# Mutational analysis of a minibinder against a PPOX class oxidoreductase

The target was the TIGR03618 family F420-dependent PPOX class oxidoreductase from a Dehalococcoidia bacterium.

Target sequence: MAELSEDARHLLEEPNLASFVTLMKDGTPHVTPTWVDHDGTHVLINTVVGHQKALNVERNKHVAVMVMDRSNGGRYVQVRGRVVEIIGGQVAFDSIEKLSQKYRGASYPRREGEERLMLKILPEHITGQGGGRGRGGSRWGQAS

Starting binder sequence: DKEKEEIRAQIQELIDENEGKMTKKQKAAVKAYLEVLKKPKTANQAFYVLLEVISIFDDDFEFL

This is the structural model for those sequences.
């Protein structure tokens, strides 16, 4: 298990778009942009029952999340880990509502028949490039 | 700004292209997102609305 650094938490808290990677049945990657949050320990992704990424994680818990600073592409974090919990109902809706306020500045408009899922992702490996301007010094392969 | 207006125009075009083809659920979702569209302060916030409207009409499109 790897812990989210302060810099990683800041990237996840800011309205940066995430790339979420799951594995198709044949083992090939599926990647889409999405919103992201964290609870201090887990990376949180919200999706919908029936979406390809939801089907993929039901079968294979191994995932990756990459978040890149929207104003500085050299500042990013990659989290490789596992979905340890999939939560529906009010918890999932509260999560997408929080994300909607963060990214869109408005409430999430509930859609009839839509079943939201919150994916709790436990980080296993965290890599990224820090936010130090003019210093360089990526810390590739550093985890926990 | 101009970028936000372009995004709004794209959303309206998607709605117009699907006029007469929408299910009751799609109509309700479109109405809800048009209300959300009144609030974005930035082009990026408006762009996220566009992505959700696309997902209403394209089953192969996943954003959230």

All structures and binding effects described here came from computation, not experiment.

## Round 1: K39R, Q45D, L64F

Together, K39R, Q45D and L64F were predicted to impair binding, so the starting design remained the reference. Originally, binder K39 lay against target A106, Q45 against target R104, and L64 against target W35, with its backbone hydrogen-bonded to target H51. The mutant could not be placed reliably, leaving its contacts and the responsible mutation unknown.

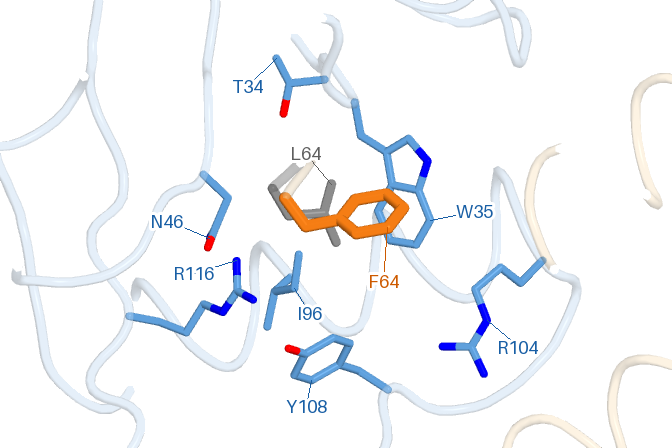
L64F is shown with the old side chain gray, the new one orange, and target residues, including W35 and I96, blue. The close-ups each come from a single predicted structure, whose polar contacts are dashed; the discussion ignores those that don't recur across predictions.

## Round 2: N44E, P64 from L64P

With N44E and L64P, computed binding went up, and this design became the reference. In helix 3, N44 had only grazed target R70, whereas E44 packed against it and formed a salt bridge. At the binder's C-terminus, proline kept the contact with target W35 and added target I96, although backbone hydrogen bonds to target H51 and T34 were lost. The charge pair, the added nonpolar packing or both may have supplied the gain.

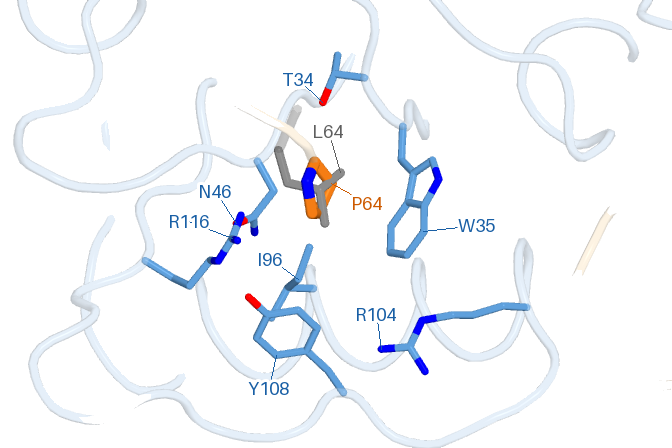
L64P is shown near target T34, W35 and I96.

## Round 3: E17K

E17K left computed binding essentially unchanged and was not kept. Neither side chain at this helix 1 position made lasting contact with the target, which probably explains why reversing the charge mattered so little.

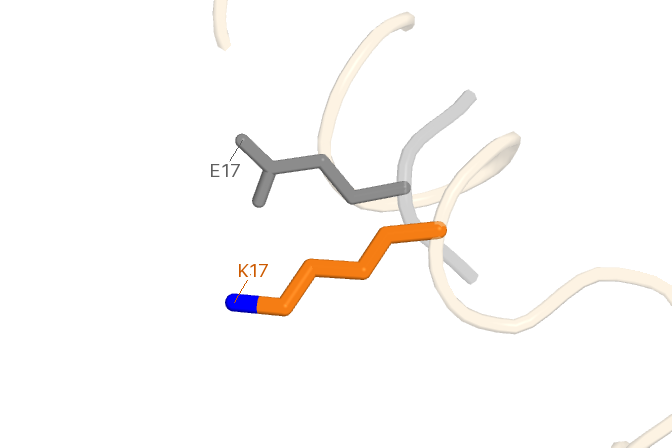
E17K is shown with no target residue near enough to draw.

## Round 4: E44K, D58N, P64N

The combination of E44K, D58N and P64N was predicted to bind much more weakly and was discarded. K44 put a positive charge beside target R70 in place of the salt bridge. N64 gained several hydrogen bonds but lost the packing on target I96, while binder position 58 stayed outside the interface. Binder E52 also switched from target R104 to R111, so the loss had several possible sources.

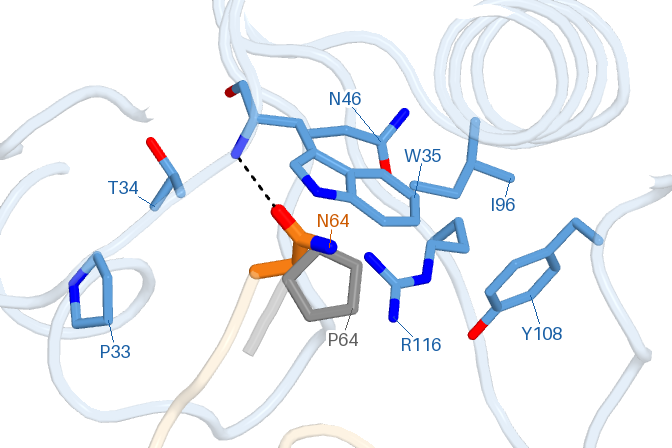
P64N is shown with target P33, W35 and I96.

## Round 5: A32G, I56R

A32G with I56R was inferior by the score, and the reference stood. Glycine gave up alanine's faint contact with target P109. I56 had only brushed target R111, whereas R56 pressed against it, possibly causing repulsion. Other contacts were gained and lost, mostly along binder helix 2.

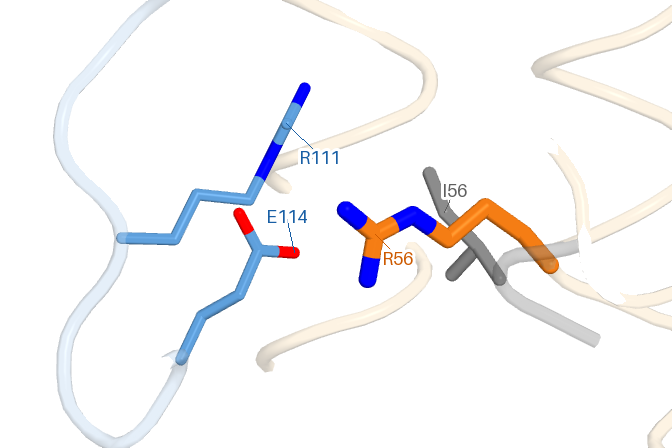
I56R is shown beside target R111 and E114.

## Round 6: E44K

On its own, E44K made the design less likely to bind, by the model, and was dropped. The salt bridge to target R70 gave way to two neighboring positive charges. New packing between binder A29 and target R111 apparently did not compensate.

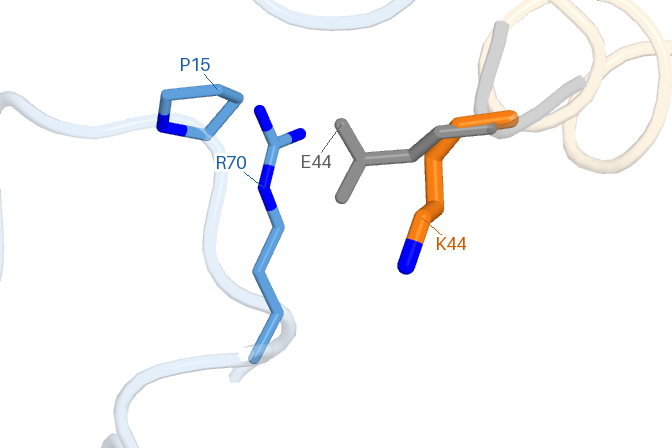
E44K is shown with target P15 and R70.

## Round 7: E44R

E44R was predicted to bind about as well as the reference, which retained E44. Like lysine, arginine replaced the salt bridge with a like charge near target R70, but it also packed against that residue. Such packing may have offset the repulsion; charge alone did not account for this position's behavior.

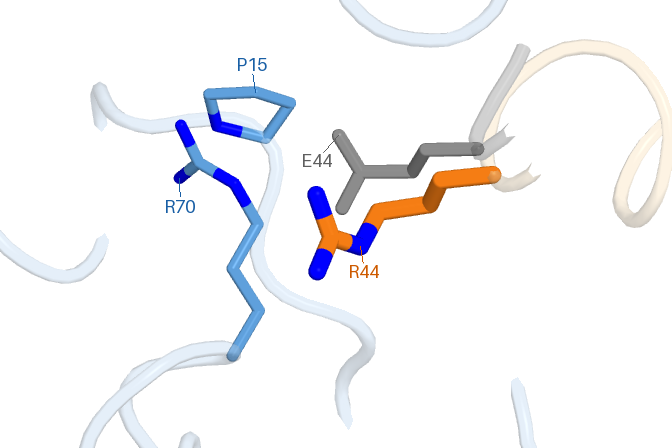
E44R is shown with target P15 and R70.

## Round 8: Y33M, P64H

After Y33M and P64H, computed binding fell sharply, and neither was kept. In the reference, binder Y33 packed against target P109 and R111 and hydrogen-bonded to the latter, while binder P64 rested on target W35 and I96. No dependable arrangement emerged for the mutant complex, so the cause could not be traced.

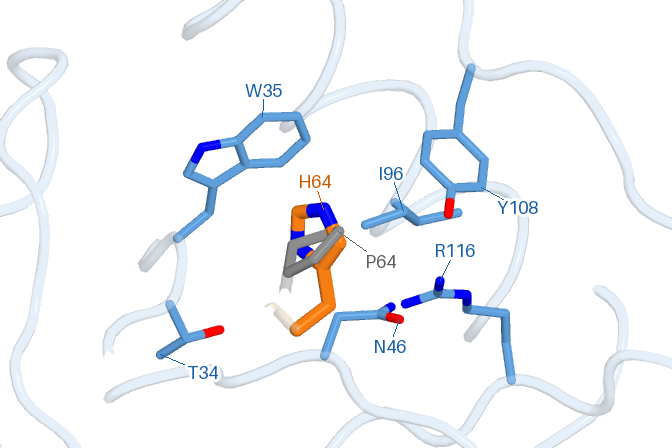
P64H is shown near target W35, I96 and Y108.

## Round 9: A32G, P40V

A32G and P40V were predicted to improve binding and were carried forward. G32 skimmed target P109 much as alanine had, and V40, in a binder loop, made a glancing contact with target R104 that proline had lacked. Packing of binder E52 on target R104 and binder P64 on target I96 disappeared. These contacts did not explain the gain.

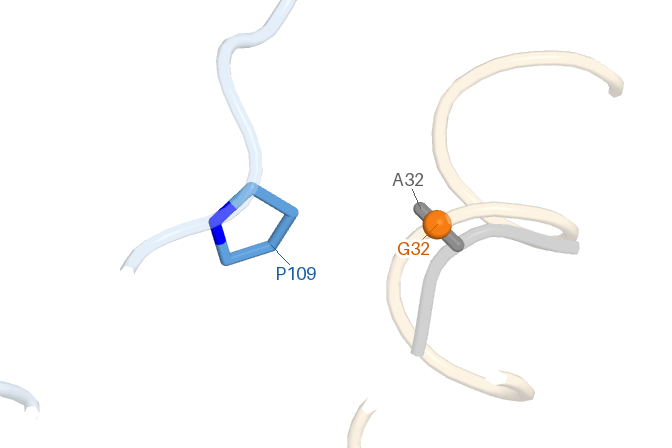
A32G is shown beside target P109.

## Round 10: E44K, E52D

Pairing E44K with E52D made the design far less likely to bind, by the model, and the reference was unchanged. K44 lost the salt bridge to target R70, whereas the shorter D52 preserved one to target R104. Binder helix 2 also lost packing on target R104 and R111. E44K probably contributed, given round 6, but E52D was never tested alone.

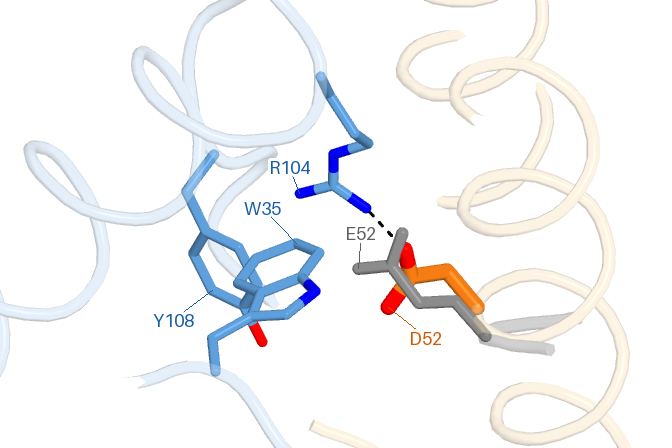
E52D is shown with target W35, R104 and Y108.

## Round 11: Y33E

The single mutant Y33E was predicted to bind more tightly and became the reference. Tyrosine, in helix 2, had leaned on target P109 and R111; glutamate instead formed salt bridges with both target R104 and R111. Binder E52 meanwhile shifted from target R104 to Y108 and R111. A carboxylate appeared to suit this pair of arginines better than an aromatic ring did.

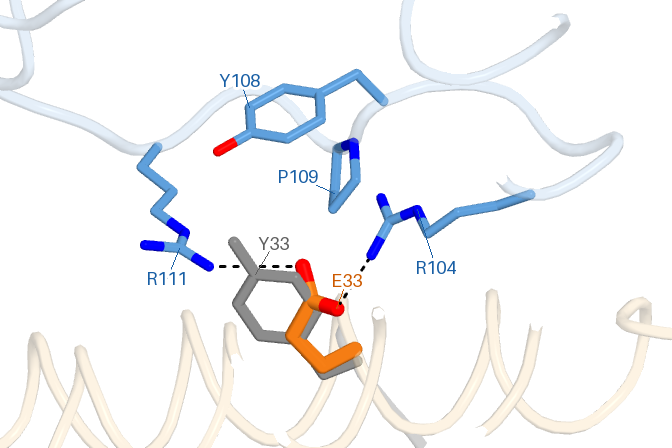
Y33E is shown among target R104, Y108, P109 and R111.

## Round 12: E52P, F57I, D59K

The triple mutant E52P, F57I and D59K was superior by the score, and all three mutations were retained. P52 surrendered glutamate's contacts with target Y108 and salt bridge to target R111, only lightly touching target R104 and R111. Binder positions 57 and 59 had no persistent contacts before or after. However, the backbones of binder Y48 and E62 gained hydrogen bonds to target R104 and K53, respectively. A helical proline frees the carbonyl four residues earlier, which might explain the Y48 bond, but no mutation could be credited individually.

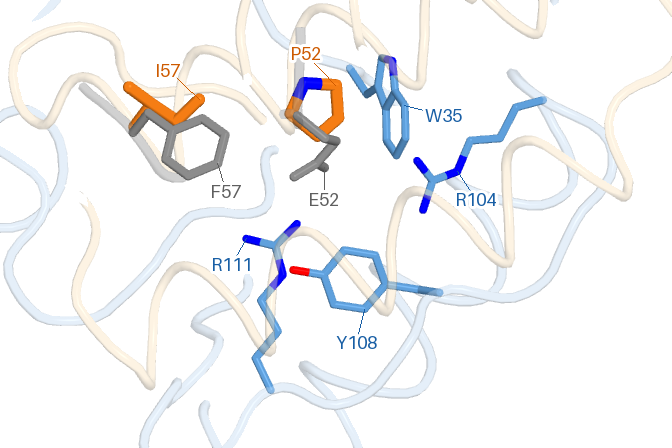
E52P and F57I are shown with target W35, R104, Y108 and R111.

## Round 13: I56E, E62Y

I56E and E62Y were predicted to impair binding severely and were set aside. E56 exchanged packing on target R111 for a salt bridge. In the binder's tail, E62 had packed along target H51, Q52 and K53 and hydrogen-bonded to the last two; tyrosine kept only the H51 contact. Losing this network plausibly outweighed any benefit from the new charge pair.

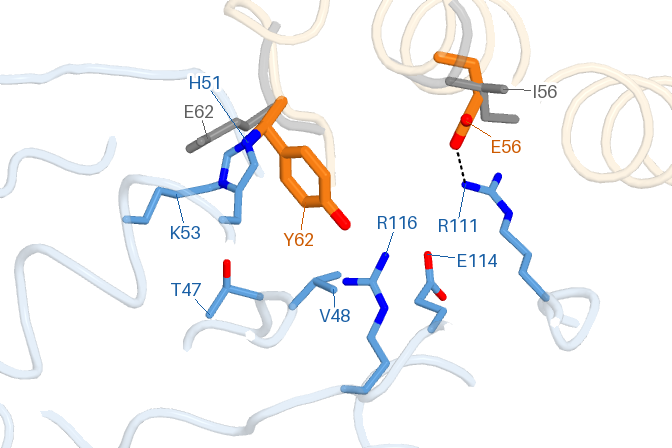
E62Y and I56E are shown with target H51, K53 and R111.

## Round 14: F61A, E62F

With F61A and E62F, computed binding went down steeply, so the reference stayed. Alanine removed the ring that had rested on target P33, and F62 retained only a backbone hydrogen bond to target K53. Binder Y48 also lost its hold on target R104, and binder P64 on target I96, suggesting that the disruption spread.

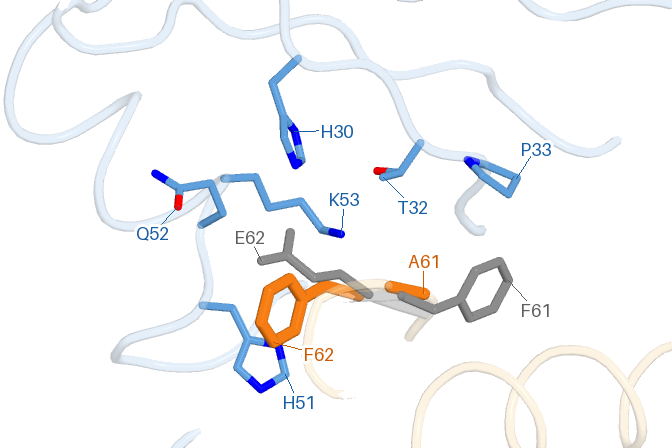
E62F and F61A are shown with target P33, H51, Q52 and K53.

## Round 15: K39F, V49Q

K39F with V49Q was far inferior by the score and was not adopted. Binder position 39 traded a marginal contact with target A106 for one with target G105. Q49 packed against and hydrogen-bonded to target R104, which valine had scarcely reached, but binder Y48 lost its contacts with target R104 and W35. Glutamine may have competed with its neighbor for the arginine.

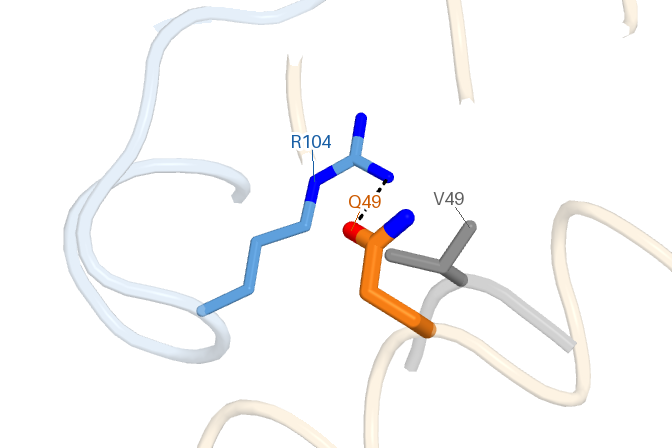
V49Q is shown beside target R104.

## Round 16: I56E, F63I

The design carrying I56E and F63I was predicted to bind far more weakly and was rejected. E56 again replaced packing on target R111 with a salt bridge. Binder F63 had spanned target L17, P33, T34 and W35, whereas the smaller isoleucine reached only P33. Lost aromatic packing was a likely cause, although I56E, shared with round 13, may also have been costly.

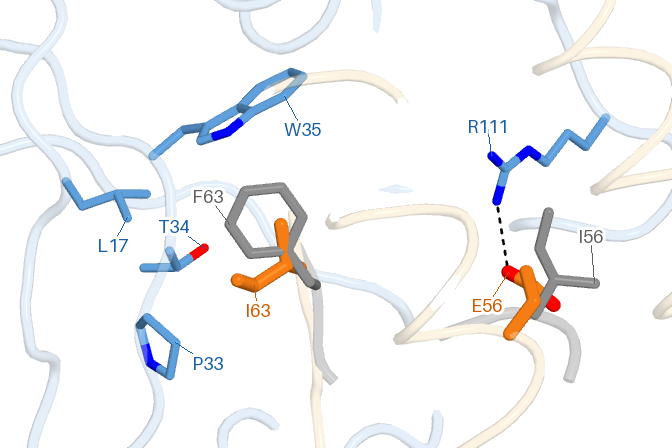
F63I and I56E are shown with target L17, P33, T34, W35 and R111.

## Final design and target preferences

The round 12 design was best overall, carrying A32G, Y33E, P40V, N44E, E52P, F57I, D59K and L64P. It was predicted to bind far more tightly than the starting design, with a confidently modelled interface.

Final binder sequence: DKEKEEIRAQIQELIDENEGKMTKKQKAAVKGELEVLKKVKTAEQAFYVLLPVISIIDKDFEFP

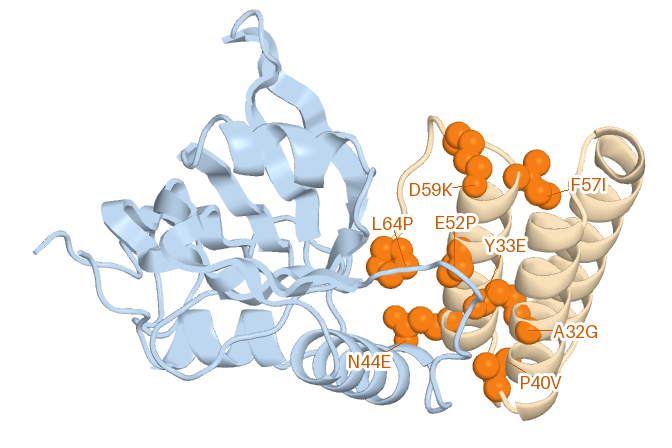
The final complex is shown with the target pale blue, the binder pale orange, and side chains differing from the start as orange spheres.

The predictions favored glutamates at particular sites facing the target's basic residues. Binder E33, bridging target R104 and R111, was the only gain isolated by a single mutation. Binder E44 paired with target R70, where arginine was tolerated but lysine was unfavorable, and binder E62 hydrogen-bonded to the backbone of target Q52 and K53. Salt bridges were no guarantee, however: both designs with I56E fared poorly, and binder E52 was dispensable in round 12.

The target's nonpolar surface was best served by rings in these models: binder Y48 and F63 over target L17 and W35, binder F61 on target P33, and binder P64 against target W35 and I96. Binder A29, V36, Q45 and I56 added packing around target R104, P109 and R111.

The predictions argued against aromatics at binder position 62, smaller side chains at 61 or 63, a charge at 56, replacing P64, and mutations that dislodged Y48. Because these cautions came from combined mutations, they were less certain than the one against lysine at binder position 44.